Engineer: The starting design is an antibody Fv against a SpoIIAA-like protein from Pontibacter.

The target sequence is: MVPEAPDYIVIKIKEEDKLLSNVWQRSVTSEEYRAGLSLVKQYLLQHDIHLWLADSRKLANVTFEDQQWLIKKLVPELLTSKLQKIARVMHADVFTYISFEQQMERAYQNHPILAETAQFTSVEAALSWLYLKG

The starting Fv, numbered sequentially along each chain, is: VH: DVQLQESGPSLVKPSQTLSLTCSVTGDSVTRDFWSWIRKFPGNRLEYMGFVINDDNTFYNPSLKSRISITRDTSKNQYYLDLNSVTTEDTATYYCANLSLDYWGQGTLVTVSA VL: DIVLTQSPATLSVTPGNSVSLSCRASQSIFKSLHWYQQKSHESPRLLIKYANQLMSGIPSRFSGSGSGTDFTLSINSVETEDFGMYFCQQGISDFDTFGGGTKLEIK

Computed backbone of the complex, before any changes:
């Protein structure tokens, strides 16, 4: 199904697979980034999603503060949910002072994180990984 | 089933630190994330913040320089410290999980000389 | 900050009648609006999450509706145990906020 969403993000849900995919349509403001991700969280929880594919290839200029908000405000509730695997799709030339994985590790050190996360440069690779058992 | 119980002093003097403990039973404190909420006289609710770990917290901006939320996994507890209290901090304090679907019974703290 | 405005502040009702409680958000929160009940000397109790999802163990006379900025909690055939405070809450902005509450009391 394709639930309603703002014009800057498309969300698709495959209920039979408990898969949610979101595709950012353009660069967004911090307000749009946080609103869009909050909407994704709403659908992840409402549909008891196990597998999340976040296609962020069109995002640019996401600030460190926006990433910290995601990691500290949004992620905690997801980690207590049914979510099992999170795949991020990024351009191959993505960079940062601190990678997302390093920021997650710093925020959650000594905390059991039940969901696996991985980064990819293609949707096909991300989907293949998401559907792997175990 | 998860149960939460607040404990601490019922009376605190102005300028002192309000310190409360939330004891979690029926699940590990590491299974969820834990919040403090308060209700003022007149029935206004205020979300105070939550803790991921000692270095990673999310606090109400109105409290940011005064509040500390910590946890002790070995005791299955988490804590609220609110510094430099005034009579305006008189409220019933609740502990709750992050999604706010499990609440403690609340403890009234009065700030008075 | 997202401000939640609840109305009316007080609602008097005779048991057996139906009521609707309003919560309005200062900007769209999609369906990320939750409803709580708090009876005298009790802790808050989650009734409805995500505007319309009734929590397990909550009587079916409670229902929720709305999306965007305007939300409604409905109680069909109010019972004496339903009197108390009702709060809406949102968690979509940087920081969670609650509405000011509606007191449901016997008429």
């Amino acid at each position: 199904m394709v639930p309603e969403a703002p014009d800057y993000i498309v969300i698709k849900i495959k209920e039979e697979d408990k898969l949610l995919s979101n595709v950012w349509q353009r660069s967004v403001t911090s307000e749009e980034y946080r609103a869009g991700l909050s909407l994704v969280k709403q659908y992840l929880l409402q549909h008891d999603i196990h597998l999340w594919l976040a296609d962020s290839r069109k995002l640019a200029n996401v600030t460190f503060e926006d990433q910290q908000w995601l990691i500290k405000k949004l992620v905690p509730e997801l980690l207590t949910s049914k979510l099992q695997k999170i795949a991020r799709v990024m351009h191959a030339d993505v960079f940062t002072y601190i990678s997302f994985e390093q920021q997650m590790e710093r925020a959650y050190q000594n905390h059991p994180i039940l969901a696996e996360t991985a980064q990819f440069t293609s949707v096909e690779a991300a989907l293949s990984w998401l559907y792997l058992k175990g | 089933d998860v149960q939460l119980q607040e404990s601490g002093p019922s009376l605190v003097k102005p300028s002192q630190t309000l310190s409360l403990t939330c004891s979690v039973t029926g699940d590990s404190v590491t299974r969820d994330f834990w919040s403090w909420i308060r209700k003022f006289p007149g029935n206004r609710l205020e979300y105070m913040g939550f803790v991921i770990n000692d270095d990673n917290t999310f606090y109400n901006p109105s409290l940011k320089s005064r509040i500390s939320i910590t946890r002790d996994t070995s005791k299955n507890q988490y804590y609220l410290d609110l510094n430099s209290v005034t009579t305006e901090d008189t409220a019933t304090y609740y502990c709750a999980n992050l999604s706010l679907d499990y609440w403690g019974q609340g403890t009234l703290v009065t700030v008075s000389a | 900050d997202i401000v939640l405005t609840q109305s009316p502040a007080t609602l008097s009702v005779t048991p057996g009648n139906s009521v609707s409680l309003s919560c309005r958000a200062s900007q769209s929160i999609f369906k990320s609006l939750h409803w709580y009940q708090q009876k005298s000397h009790e802790s808050p109790r989650l009734l409805i999450k995500y505007a319309n999802q009734l929590m397990s163990g909550i009587p079916s006379r409670f229902s929720g509706s709305g999306s965007g900025t305007d939300f409604t909690l409905s109680i069909n055939s109010v019972e004496t145990e339903d009197f108390g405070m009702y709060f809406c809450q949102q968690g979509i902005s940087d920081f969670d906020t609650f509405g000011g509450g509606t007191k449901l009391e016997i008429k």

How does it sit?

Analyst: Mostly across target helices. Heavy-chain F33 rests against target P76, L79, T80, Y108 and H111, while the light chain covers the stretch from target R34 to Q46. All structures here, and the effect of every replacement, come from computational prediction rather than measurement.

Engineer: What does heavy-chain F to V at position 33 do?

Analyst: The predicted effect is strongly negative. No reliable pose emerges. Valine is probably too small to span the largely nonpolar patch that the ring covers.

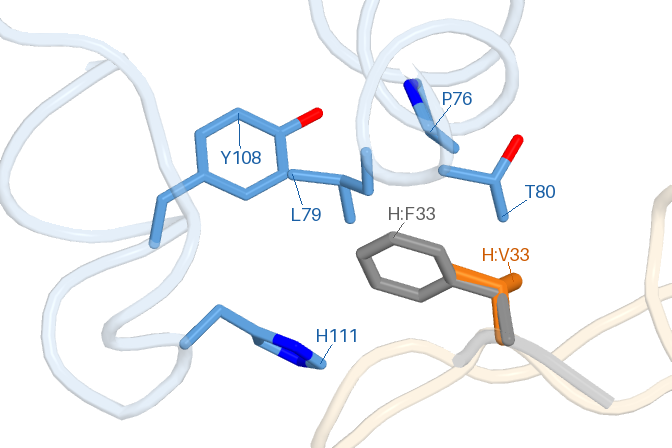
Heavy-chain F to V at position 33 near target P76, L79 and Y108, with the old side chain gray, the new one orange and target residues blue. Dashes in these pictures mark polar contacts in a single prediction; the discussion ignores those that don't recur across predictions.

Engineer: What about heavy-chain I to L at position 52 and D to E at 54, with light-chain F to V at 30 and I to Y at 92?

Analyst: That is computed to be very unfavorable, and the placement becomes uncertain. In the starting design, heavy-chain I52 touches target K72, P76 and Y108, while D54 has no consistent partner. Light-chain F30 meets target P6, A35 and L39, and I92 meets target S38. No single replacement can be blamed.

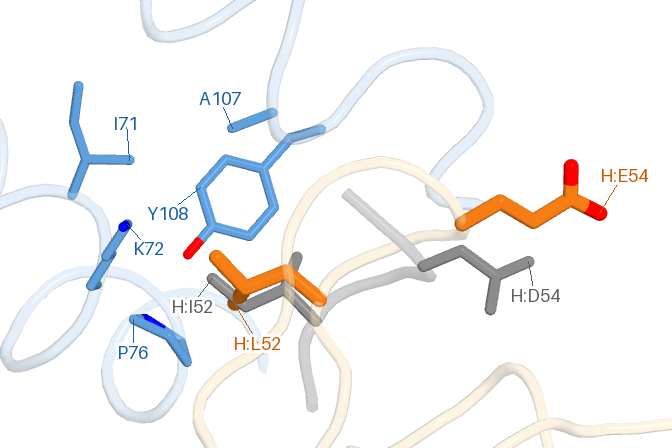
The heavy-chain replacements at 52 and 54, with target K72, P76 and Y108.

Engineer: And heavy-chain N to K at position 56?

Analyst: It has a large negative predicted effect. The asparagine lies against target A107, but the variant finds no dependable pose. A long, positive side chain may sit poorly near target K72 and R106.

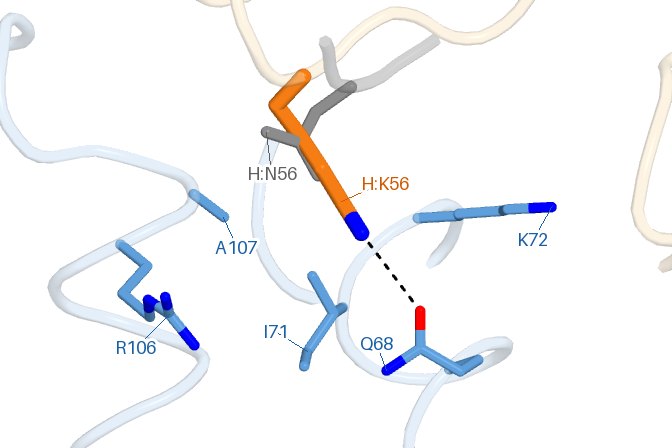
Heavy-chain N to K at position 56, with target K72, R106 and A107.

Engineer: Suppose we combine heavy-chain R to I at position 31 and N to D at 53 with light-chain K to M at 31 and Y to L at 50.

Analyst: The set is computed to be highly unfavorable, leaving the docking unresolved. Heavy-chain R31 only grazes target T80, but N53 hydrogen-bonds to the target A107 backbone, which aspartate may be unable to do. Light-chain K31 bonds to target Q42 through its backbone, and Y50 covers target Q42, L45 and Q46. Several losses could contribute.

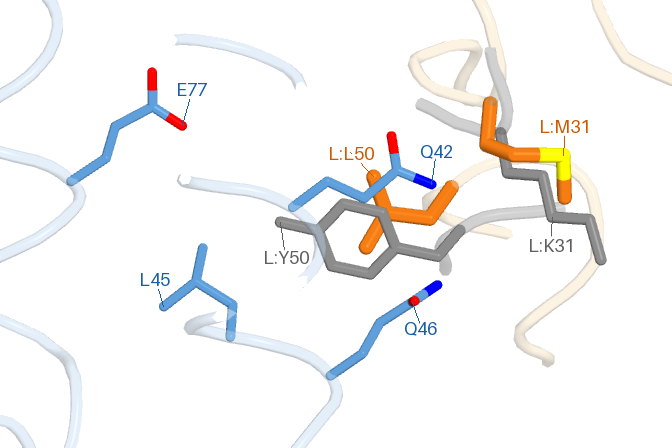
The light-chain replacements at 31 and 50, with target Q42, L45 and Q46.

Engineer: How does heavy-chain I to F at position 52 fare?

Analyst: The predicted effect is sharply negative, with no trustworthy pose. The space that isoleucine occupies among target K72, P76 and Y108 may not accommodate a rigid ring.

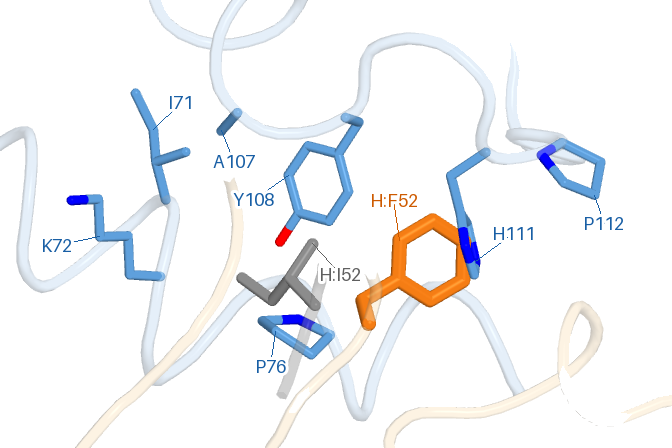
Heavy-chain I to F at position 52, overlaid on the starting pose near target K72, P76 and Y108.

Engineer: Take heavy-chain F to L at position 33 and L to F at 98, plus light-chain F to Y at 30 and D to N at 94.

Analyst: Together they are computed to be very unfavorable, and no clear arrangement forms. The variant removes the central heavy-chain ring, adds bulk against target P76 and E77, and adds a hydroxyl near target L39. It also neutralizes the light-chain partner of target R34. Their separate effects are unknown.

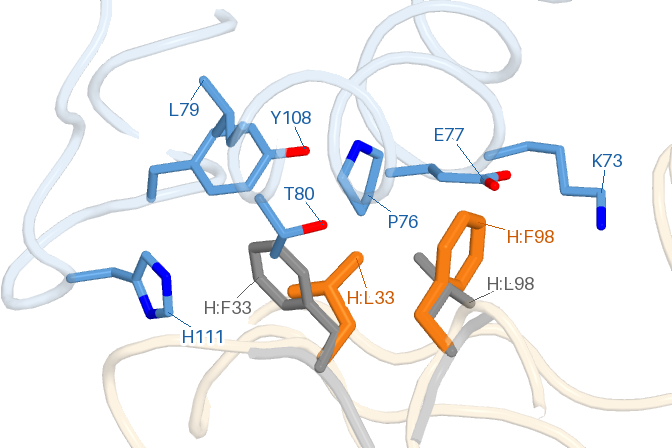
The heavy-chain replacements at 33 and 98, overlaid on the starting pose near target P76, E77 and Y108.

Engineer: What of heavy-chain F to K at position 33 and F to L at 50, with light-chain I to V at 92 and D to S at 94?

Analyst: The predicted effect is heavily negative, without a settled pose. Two heavy-chain rings that touch target P76 disappear, one giving way to a charge. The light chain also has less bulk at target S38 and no acid for the R34 salt bridge. Any of these could matter.

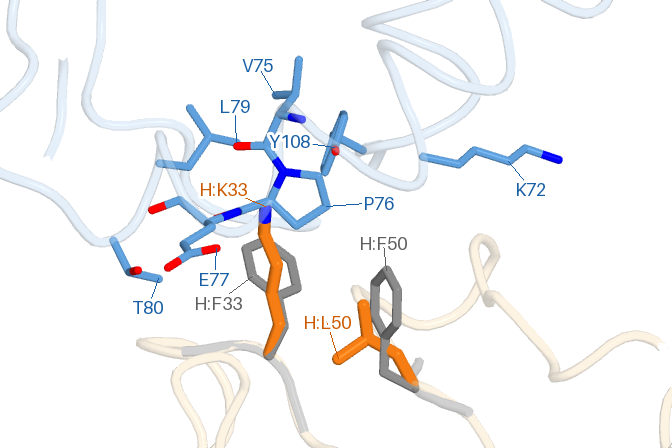
The heavy-chain replacements at 33 and 50, overlaid on the starting pose near target P76, L79 and Y108.

Engineer: And light-chain I to Y at position 92 with D to E at 94?

Analyst: This is computed to be favorable, and it becomes the current lead. Isoleucine meets only target S38, whereas tyrosine lies along S38 and L39 and hydrogen-bonds to the A35 backbone. The backbones of light-chain G91 and Y92 also bond to target K41. Light-chain E94 gives up the R34 salt bridge and just brushes target K73. The tyrosine's broader contact plausibly helps, though the pair is not separated.

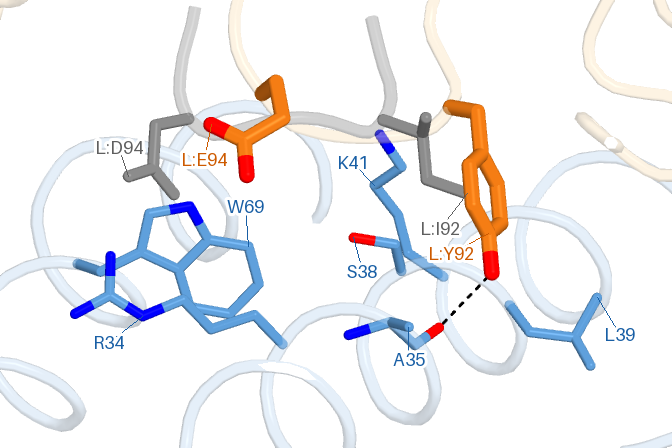
The light-chain replacements at 92 and 94, with target R34, A35, S38 and K41.

Engineer: On that lead, what does heavy-chain I to L at position 52 do alone?

Analyst: Its predicted effect is strongly negative. Leucine keeps target Y108 and reaches A107, but leaves K72 and P76. Heavy-chain F33 loses target T80, and heavy-chain T30 loses its backbone bond to target H111. The different branching seems to disturb neighboring contacts.

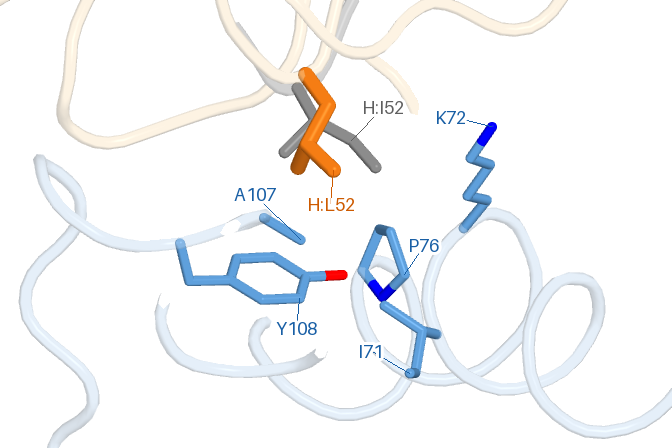
Heavy-chain I to L at position 52, with target K72, P76, A107 and Y108.

Engineer: What if that replacement comes with heavy-chain D to N at position 32?

Analyst: Against the current lead, the pair is computed to be very unfavorable. Heavy-chain L52 holds only target Y108, and F33 again loses target T80. Where aspartate skims target T80 and H111, asparagine skims only H111. Leucine is the likelier cause, given its result alone.

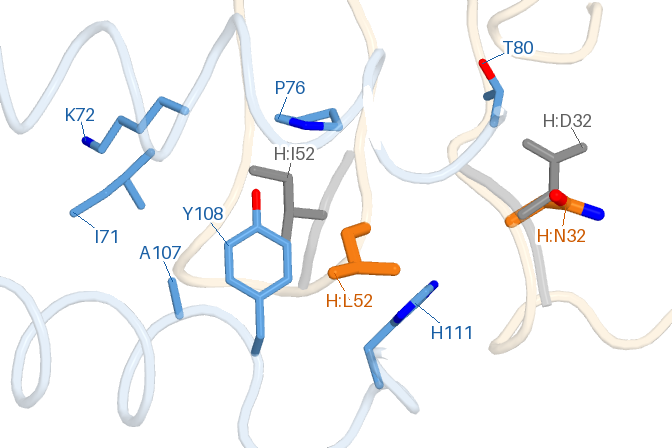
The heavy-chain replacements at 32 and 52, with target P76, T80, Y108 and H111.

Engineer: Consider heavy-chain T to A at position 30 and D to N at 32, with light-chain F to V at 30 and G to D at 91.

Analyst: The predicted effect is positive, making this the current lead, with light-chain Y92 and E94 retained. Light-chain D91 turns a backbone bond to target K41 into a salt bridge, although it approaches the like-charged target E77. Light-chain V30 touches target A35 instead of E4 and L39. Heavy-chain N32 settles against target T80, and A30 keeps the backbone bond to target H111.

Heavy-chain S99 gains a hydrogen bond to target E77. Heavy-chain I52 leaves target K72 and P76 here too, so that loss alone cannot explain leucine's result. The salt bridge may help, but no replacement is isolated.

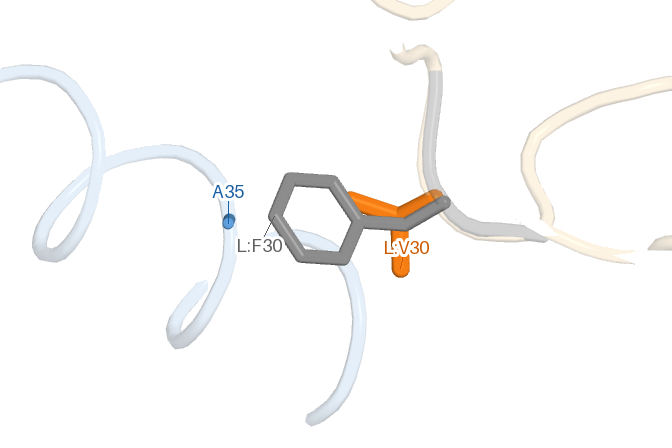
Light-chain F to V at position 30 near target A35, with the previous binder overlaid on the new pose.

Engineer: How about heavy-chain F to Y at position 33 with light-chain Q to T at 53?

Analyst: A large negative effect is predicted. Tyrosine adds a hydrogen bond to target H111 but loses L79, and heavy-chain F50 comes off target P76. Light-chain T53 still bonds to target Q46 but lacks glutamine's packing there. Either replacement could be responsible.

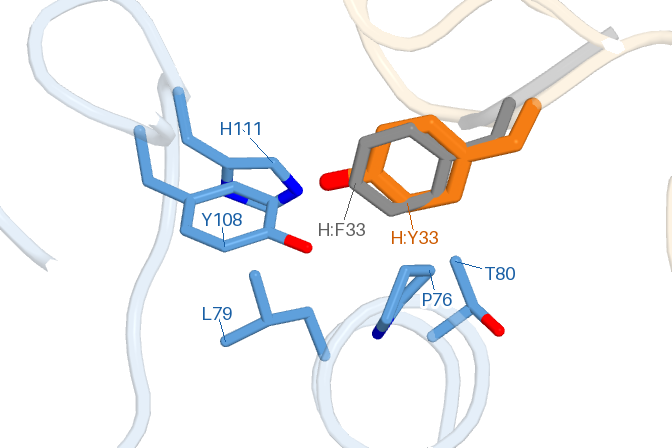
Heavy-chain F to Y at position 33, with target P76, L79 and H111.

Engineer: And heavy-chain S to H at position 99 with light-chain Y to R at 50?

Analyst: That is computed to be markedly unfavorable. Histidine rests against target E77 and hydrogen-bonds to T80, giving up serine's bond to E77. Arginine keeps target L45 but loses the tyrosine's contact with Q42. Other contacts come and go, so the cause is unclear.

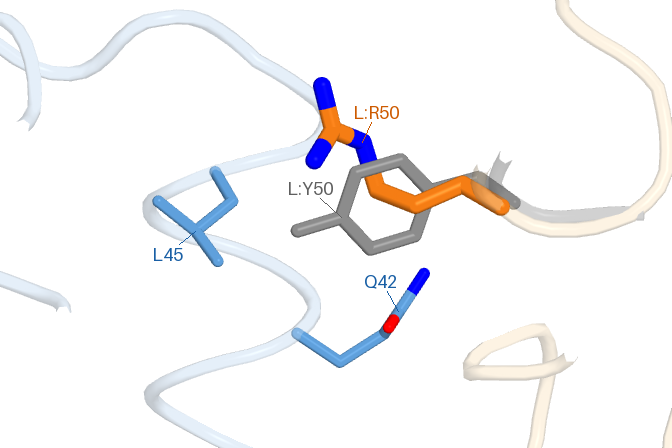
Light-chain Y to R at position 50 near target Q42 and L45, with the previous binder overlaid on the new pose.

Engineer: What does light-chain K to T at position 31 do?

Analyst: The predicted effect is positive, and it takes over as the current lead. Lysine merely leans on target Q42, while threonine hydrogen-bonds to it. A short hydroxyl side chain probably suits that amide better than a long, flexible one.

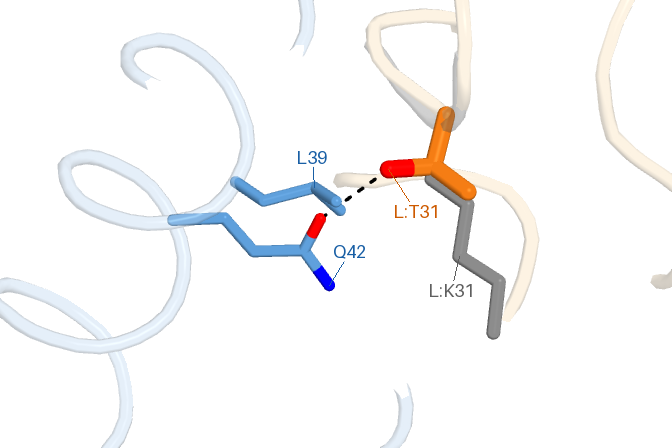
Light-chain K to T at position 31, with target L39 and Q42.

Engineer: Which design is best overall?

Analyst: That one, which is computed to be far more favorable than the start. It carries heavy-chain A30 and N32 with light-chain V30, T31, D91, Y92 and E94.

Its sequence is: VH: DVQLQESGPSLVKPSQTLSLTCSVTGDSVARNFWSWIRKFPGNRLEYMGFVINDDNTFYNPSLKSRISITRDTSKNQYYLDLNSVTTEDTATYYCANLSLDYWGQGTLVTVSA VL: DIVLTQSPATLSVTPGNSVSLSCRASQSIVTSLHWYQQKSHESPRLLIKYANQLMSGIPSRFSGSGSGTDFTLSINSVETEDFGMYFCQQDYSEFDTFGGGTKLEIK

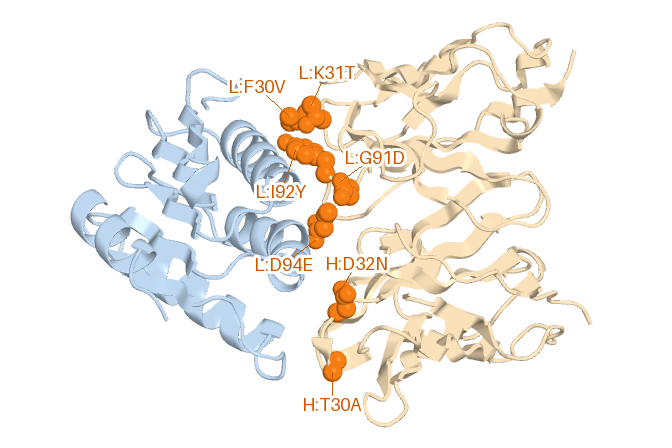
The final complex, with the target pale blue, the binder pale orange and side chains that differ from the start as orange spheres.

Engineer: So what does this target want from a binder?

Analyst: In the heavy chain, the predictions favor phenylalanine at 33 over target P76, L79 and Y108, isoleucine at 52 beside Y108, and asparagine at 56 against A107. In the light chain, they favor threonine at 31 for target Q42 and, as parts of combinations, tyrosine at 92 along target A35 and S38 and acids facing the target's lysines. In the final model, light-chain D91, E94 and D96 pair with target K41, K72 and K73, respectively.

The predictions argue against valine at heavy-chain 33, leucine or phenylalanine at 52, and lysine at 56. Every variant that replaces heavy-chain F33 or light-chain Y50 fares much worse, so both rings are worth keeping, although Y50 is never changed alone.